Side-chain replacements in a nanobody against a head-tail adaptor protein

The nanobody covers a surface of the head-tail adaptor protein that is made mostly of beta strands, with a few helical residues alongside. This surface offers backbone groups for hydrogen bonding, isoleucines and tyrosines for packing, and charges of both signs. All structures and outcomes here are computed, so statements about binding describe the predicted quality of an interface and rest on no experiment.

Target sequence: MFKVNIGDLNKRIVIQKYITTQNENGFDIEEWIDYKAIRASMNNLWGKEFYAAKAVQAENTVEFIVRYSKDLKNINTKEYRIKTIKDKNATKEKDKYRYFDITFIDNIQYKNRWLKIKAIEVI

Starting nanobody: EVQLVESGGGLVQPGRSLTLSCAASGSISGIYQSGWYRQAPGKQRELVAAIHPDGTNYADSVKGRFTISRDNAKNSIYLQMNSLRPEDTALYYCARFIDNGRVKSYWGQGTQVTVSS

Co-folded model of the target and the binder:
């Protein structure tokens, strides 16, 4: 039985959308914009599965669970990614944020209450 | 061509309020998202508040304090900022994202908000 403990939604994440925008010269540029800021539970299996399985895997695989809302109805694995804050005081961009490519989205029990989002961290 | 002009920024003491306005010149149809973004020195530009056809969204750090609204007759969006804190200090940008087959983004030049004792 799937259960969500509200207290476990303790991570602030940003869902970003990939868009094409036009610069002042009329040329297309591609960028990620912040689409939705939301709270999530975040389960990083990297450390546990790495040591337990030994084999291989799911390095940097993360599972996010978020509350469903209408503006998440049509998110997909191709145009959307997840950004989280790693260290807001860091000087290098790679040290400030973590980015995750979404690999799977599950509307749990089709009840429009919870989304499970599986993602792989991009370094 | 669409141009966005922000106004309403300034220096205020903690706990005070400001209202930011963003007026668009030109005819706009096909709006996908409108919103307010902010950027403090050395930080990435972040979403503050967004308005979509399907609802609104706020960064957790501003929920309950900031309110985005839209006046379609004036082709404008607003950000009401209450209970301002020093960490709200940033350059605030409005943005419109328009989908007429391909999404185009339009950004203002930004209005500075400084919250300081």
């Amino acid at each position: 039985m799937f259960k969500v403990n509200i207290g476990d939604l303790n991570k602030r994440i940003v869902i970003q959308k990939y868009i094409t925008t036009q610069n002042e010269n009329g040329f297309d540029i591609e960028e990620w914009i912040d689409y939705k800021a939301i709270r999530a539970s975040m389960n990083n299996l990297w450390g546990k599965e790495f040591y337990a399985a030994k084999a291989v895997q799911a390095e940097n695989t993360v599972e996010f669970i978020v509350r469903y809302s209408k503006d998440l109805k049509n998110i997909n694995t191709k145009e959307y990614r997840i950004k989280t804050i790693k260290d807001k005081n860091a000087t290098k961009e790679k040290d400030k944020y973590r980015y995750f490519d979404i690999t799977f989205i599950d509307n749990i029990q089709y009840k429009n209450r919870w989304l499970k989002i599986k993602a792989i961290e991009v370094i | 061509e669409v141009q966005l002009v922000e106004s309403g920024g300034g220096l205020v003491q903690p706990g005070r309020s400001l209202t930011l306005s963003c007026a668009a010149s030109g005819s706009i149809s096909g709006i996908y998202q409108s919103g307010w973004y902010r950027q403090a020195p050395g930080k990435q530009r972040e979403l503050v508040a967004a308005i979509h056809p399907d609802g609104t969204n706020y960064a957790d750090s501003v929920k309950g304090r900031f309110t985005i609204s839209r006046d379609n007759a004036k082709n404008s969006i607003y950000l009401q900022m209450n209970s301002l804190r020093p960490e709200d200090t940033a350059l605030y940008y409005c943005a419109r994202f328009i989908d007429n087959g391909r999404v185009k983004s339009y950004w203002g030049q930004g209005t500075q908000v400084t919250v300081s004792s």

Residues are numbered sequentially along each chain, without an antibody numbering scheme. Every replacement is in the binder, whose variable loops are CDR1, CDR2 and CDR3. Each mutant is made from the running best and compared with it, beginning with the starting nanobody.

1. What happens on changing asparagine 57 to tryptophan in CDR2? Result: Predicted affinity decreases. Asn57 rests against target Lys36 and hydrogen-bonds to the backbone of target Ala37, while the mutant has no reliably modelled position on the target. A small amide probably suits this stretch of strand better than a bulky ring. Asn57 stays.

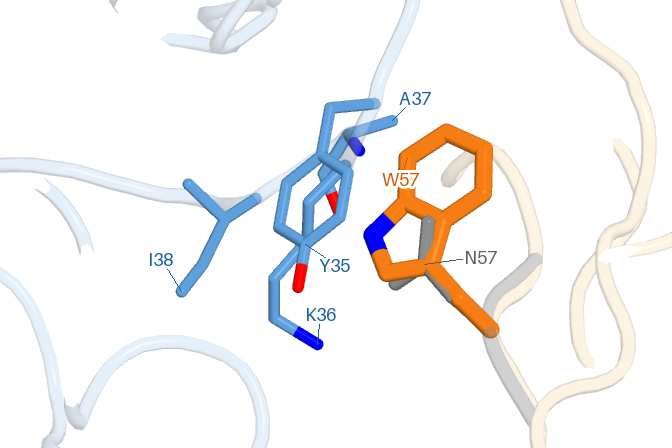
Asparagine 57 to tryptophan, overlaid on the earlier pose, with the old side chain gray, the new one orange and target Tyr35, Lys36, Ala37 and Ile38 blue. In every panel, a dashed line is a polar contact in that particular model; the description keeps to bonds found in a majority of the models.

2. What about tyrosine 32 to valine in CDR1, together with valine 103 to histidine in CDR3? Result: The mutant scores below the running best and is set aside. Tyr32 lies against target Lys17, and Val103 against target Ile19. Valine may be too short to replace the ring, and histidine too polar for an isoleucine neighbor, but the new complex is uncertain and neither replacement can be blamed alone.

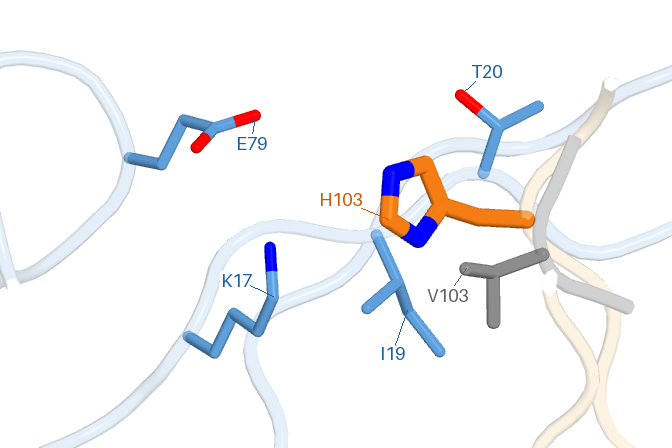
Valine 103 to histidine, overlaid on the earlier pose near target Lys17, Ile19, Thr20 and Glu79.

3. How does asparagine 57 to aspartate fare? Result: This is expected to be a weaker binder, so asparagine remains. No dependable structure emerges for the mutant. Aspartate has nearly the same shape as asparagine but is charged and cannot donate a side-chain hydrogen bond, which suggests that the link to the target's Ala37 backbone needs a donor.

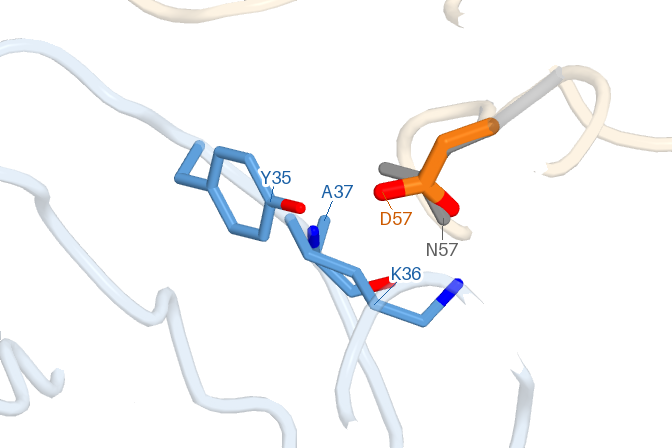
Asparagine 57 to aspartate, overlaid on the earlier pose beside target Tyr35, Lys36 and Ala37.

4. What follows from changing lysine 104 to glutamate in CDR3? Result: Predicted binding is weaker, and lysine is kept. Lys104 only grazes target Thr20, Thr21 and Gln22, and the mutant cannot be placed with confidence, so the contacts do not explain the loss. Repulsion from acidic target residues such as Asp28 is one possibility.

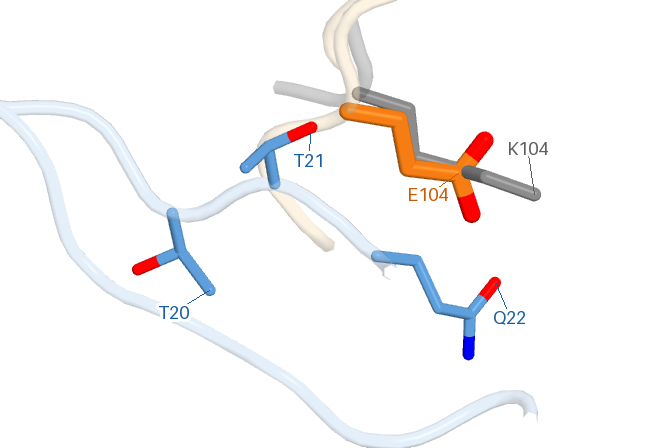
Lysine 104 to glutamate, overlaid on the earlier pose by target Thr20, Thr21 and Gln22.

5. What is the effect of serine 105 to leucine in CDR3? Result: The replacement is predicted to destabilize the complex and is dropped. Ser105 hydrogen-bonds to target Thr21 through both its backbone and its side chain. Leucine lacks the hydroxyl and may crowd the strand, although its own contacts are unresolved.

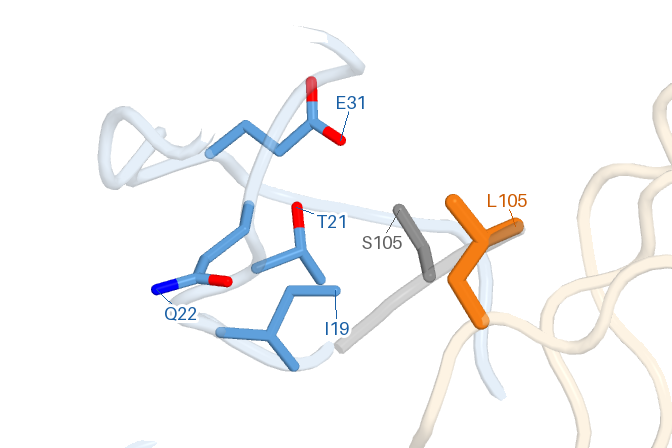
Serine 105 to leucine, with target Ile19, Thr21, Gln22 and Glu31.

6. How do histidine 52 to phenylalanine in CDR2 and phenylalanine 97 to tyrosine in CDR3 fare together? Result: Predicted affinity decreases, and neither is kept. His52 makes only glancing contact with target Asp71, whereas Phe97 sits on target Ile19 and Ile33. A hydroxyl could be costly on that nonpolar patch, but the mutant lacks a trustworthy pose and the two effects cannot be separated.

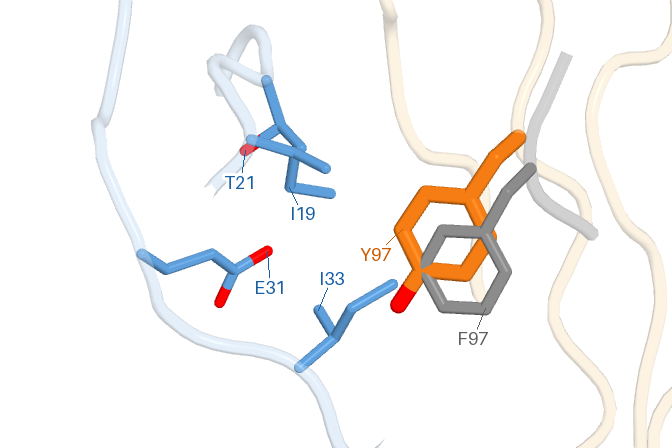
Phenylalanine 97 to tyrosine, with target Ile19, Thr21, Glu31 and Ile33.

7. What does tyrosine 32 to aspartate do? Result: It scores below the running best, which stands. An acid could in principle pair with target Lys17, yet no convincing complex is modelled. The broad ring of Tyr32, lying against that lysine, probably offers more than a short charged side chain can.

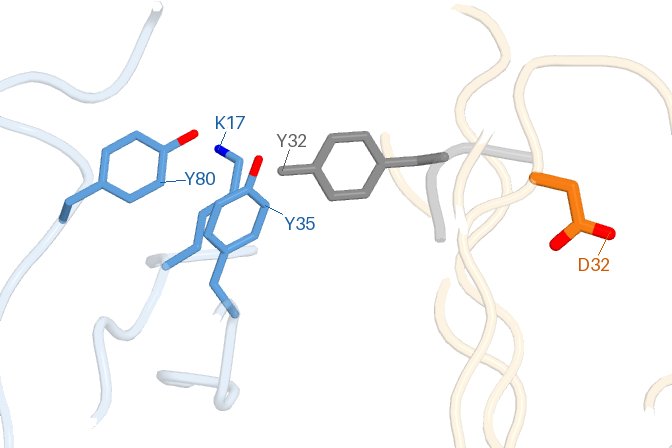
Tyrosine 32 to aspartate, overlaid on the earlier pose near target Lys17, Tyr35 and Tyr80.

8. What comes of changing arginine 102 to lysine in CDR3? Result: Predicted binding is essentially unchanged. Lysine preserves the salt bridge to target Asp28 and gives up arginine's packing against target Thr20, so either positive side chain appears to serve. The running best retains Arg102.

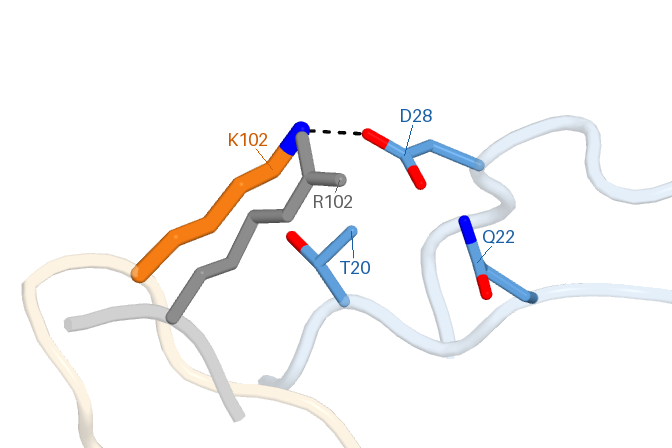
Arginine 102 to lysine, with target Thr20, Gln22 and Asp28.

9. What if asparagine 57 to tryptophan accompanies arginine 102 to lysine? Result: The pair is expected to give a weaker binder and is not carried forward. The original residues reach target Lys36 and Ala37 from CDR2, and Thr20 and Asp28 from CDR3, while the mutant's arrangement is uncertain. Mutants 1 and 8 point to tryptophan as the likely cause.

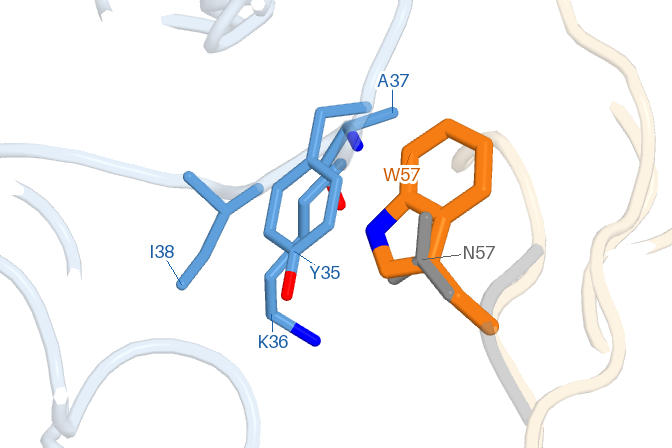
Asparagine 57 to tryptophan, overlaid on the earlier pose along target Tyr35 to Ile38.

10. How does histidine 52 to tyrosine compare? Result: Predicted affinity increases greatly, and this mutant becomes the running best. Where histidine merely brushes target Asp71, Tyr52 packs against both Asp71 and Tyr35 of the target and hydrogen-bonds to the Tyr35 backbone. Its longer reach and terminal hydroxyl seem to suit the span between helix and strand. Binder Gln33 also gains packing against target Tyr35 and a hydrogen bond to its backbone, and binder Tyr37 now meets target Ile33. The backbone of binder Ser105 loses its bond to target Thr21.

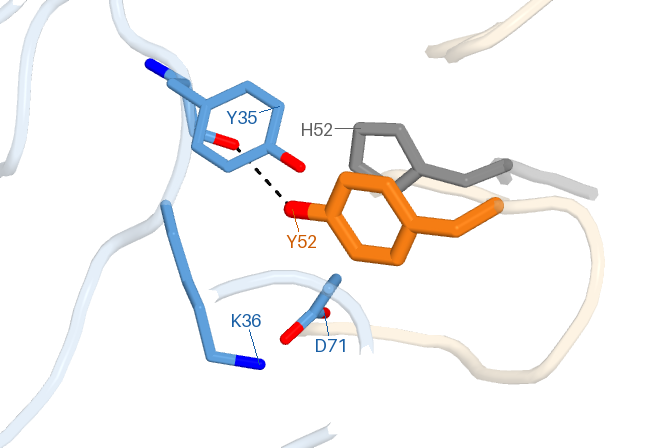
Histidine 52 to tyrosine, with target Tyr35, Lys36 and Asp71.

11. What happens with glutamine 33 to arginine in CDR1, plus serine 105 to arginine? Result: The mutant scores far below the running best and is discarded. Gln33 engages target Tyr35, while Ser105 now only skims target Ile19, Thr21 and Glu31. A long, charged side chain may fit poorly at either site, but there is no reliable structure to show which matters more.

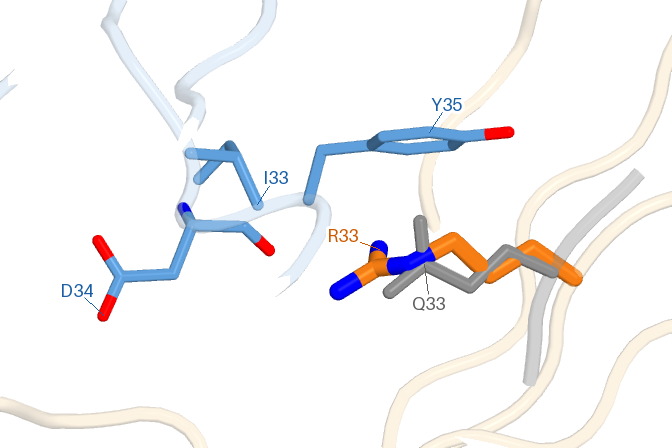
Glutamine 33 to arginine, overlaid on the earlier pose beside target Ile33, Asp34 and Tyr35.

12. With binder Tyr52 in place, what does tyrosine 32 to aspartate do? Result: Predicted binding is much weaker, so Tyr32 stays. Its ring now contacts target Tyr35 as well as Lys17, and the aspartate version has no well-defined pose. As in mutant 7, lost aromatic packing is the likely cost.

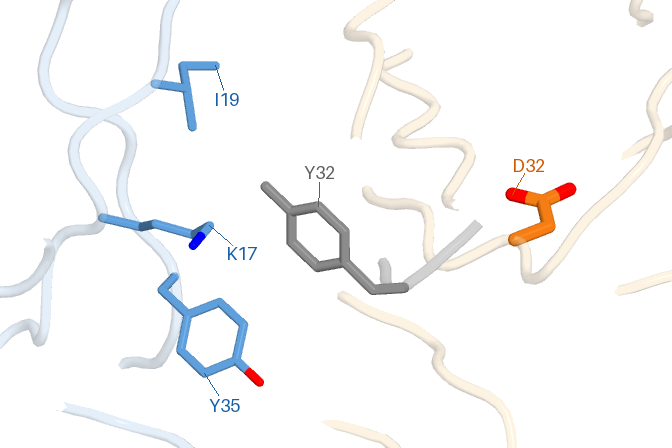
Tyrosine 32 to aspartate, overlaid on the earlier pose near target Lys17, Ile19 and Tyr35.

13. How does lysine 104 to aspartate fare? Result: It is predicted to destabilize the complex severely and is dropped. The faint contact of Lys104 with target Thr21 cannot account for this, and the mutant's placement is unresolved. Taken with mutant 4, the outcome suggests that swapping positive charge for negative is unfavorable here.

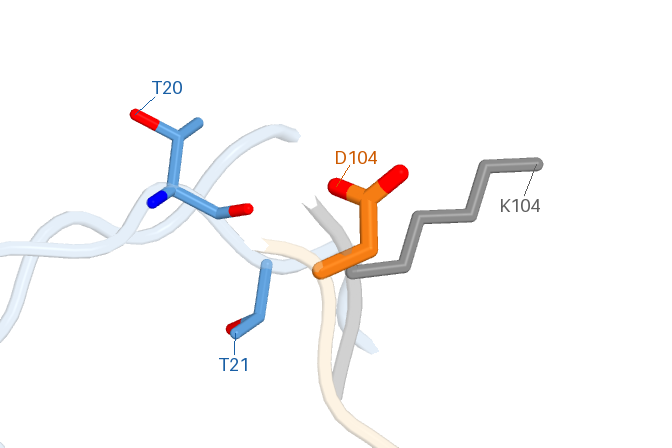
Lysine 104 to aspartate, overlaid on the earlier pose by target Thr20 and Thr21.

14. What about glutamine 33 to phenylalanine with serine 34 to threonine, both in CDR1? Result: This is expected to be a stronger binder, and both replacements join the running best. Phe33 gives up the hydrogen bond to the backbone of target Tyr35 but still packs against that residue, and binder Tyr32 gains a hydrogen bond to target Tyr80. Neither serine nor threonine at position 34 contacts the target consistently. Aromatic packing may outweigh the lost bond, or threonine may help shape the loop, so the credit belongs to the pair.

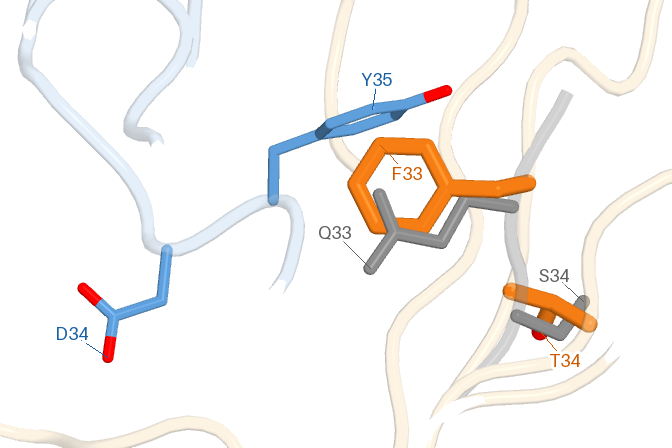
Glutamine 33 to phenylalanine and serine 34 to threonine, with target Asp34 and Tyr35.

15. What follows from asparagine 57 to serine together with phenylalanine 97 to tyrosine? Result: Predicted affinity decreases sharply, leaving the running best unchanged. Asn57 lies against target Lys36 and Ala37 and bonds to the Ala37 backbone, while Phe97 rests on target Ile33. The mutant gives no credible complex. Serine may be too short and tyrosine too polar, though neither is tested alone.

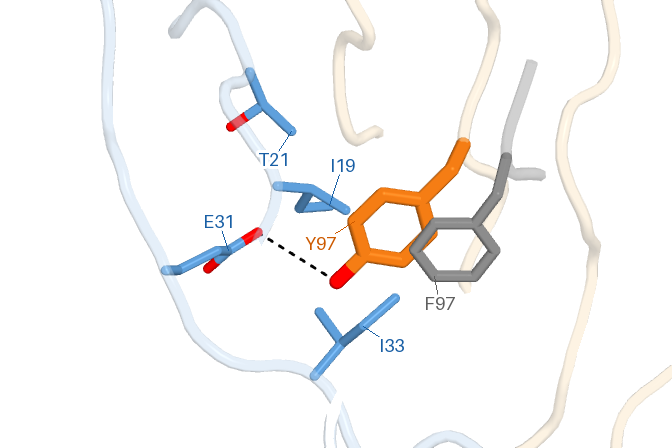
Phenylalanine 97 to tyrosine, among target Ile19, Thr21, Glu31 and Ile33.

16. What is the effect of serine 105 to glycine? Result: The mutant scores above the running best and takes its place. At this stage Ser105 hydrogen-bonds to target Thr21 and to the backbone of target Thr20. Glycine loses the side-chain bonds, keeps the backbone-to-backbone bond with Thr20 and pairs with the backbone of target Gln22 too. Binder Lys104 and Tyr106 settle against Gln22, and binder Phe33 reaches target Ile19. Removing the side chain probably lets CDR3 lie closer along the target strand.

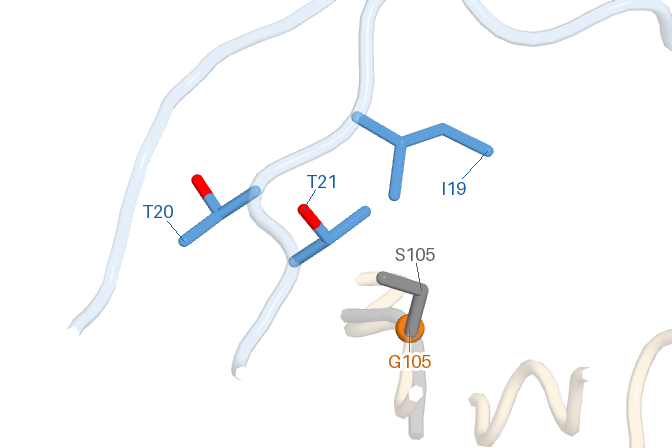
Serine 105 to glycine, with target Ile19, Thr20 and Thr21.

17. How does asparagine 57 to tryptophan fare in this background? Result: Predicted binding is far weaker, and Asn57 is retained. Trp57 still hydrogen-bonds to the backbone of target Ala37, but its packing shifts from target Lys36 to Ala37. Binder Phe33 loses its packing against target Ile19, as does binder Leu47 against target Asp34. Target Lys96 gains a hydrogen bond with the backbone of binder Gly42 and is no longer close to the like charge of binder Lys43, apparently too little to compensate. The large ring may nudge the whole nanobody out of position.

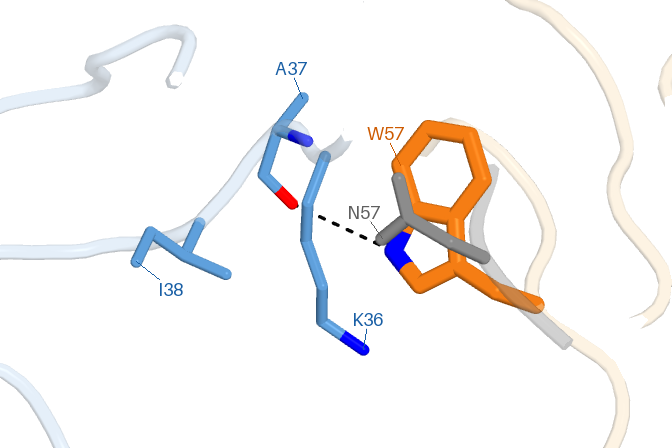
Asparagine 57 to tryptophan, with target Lys36, Ala37 and Ile38.

The best design overall is mutant 16, which carries glutamine 33 to phenylalanine, serine 34 to threonine, histidine 52 to tyrosine and serine 105 to glycine. It scores far above the starting nanobody, and its interface is modelled with confidence.

Final nanobody: EVQLVESGGGLVQPGRSLTLSCAASGSISGIYFTGWYRQAPGKQRELVAAIYPDGTNYADSVKGRFTISRDNAKNSIYLQMNSLRPEDTALYYCARFIDNGRVKGYWGQGTQVTVSS

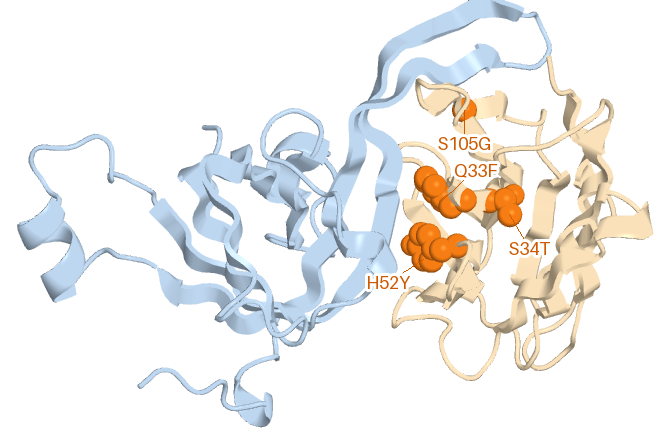
The whole final complex, with the target pale blue, the binder pale orange and the side chains that differ from the start as orange spheres.

Against this target, the predictions favor aromatic side chains around target Tyr35. Binder Tyr52, the source of the largest predicted gain, combines packing with a bond to the target backbone. Binder Tyr32 also reaches target Lys17 and Tyr80, and Phe33, tested only alongside Thr34, completes the cluster. Nonpolar Phe97 and Val103 of the binder cover the patch around target Ile19 and Ile33.

Along the target strands, the predictions favor compact residues: a neutral amide at binder position 57 for the Ala37 backbone, and glycine at 105 for backbone pairing with Thr20 and Gln22. The framework adds modelled contacts that no mutant tests directly, including Tyr37 and Leu47 with target Asp34, Gln44 with target Lys83, Glu93 and Tyr99, Asp60 with target Arg39, and Trp107 with target Gln22, Glu31 and Ile33.

Arginine and lysine appear interchangeable at binder position 102 in the starting design. The predictions disfavor acids at 32, 57 and 104, tryptophan at 57 and leucine at 105. Valine at 32, arginine at 33 or 105, phenylalanine at 52, serine at 57, tyrosine at 97 and histidine at 103 also call for caution, though the evidence against them comes only from paired replacements.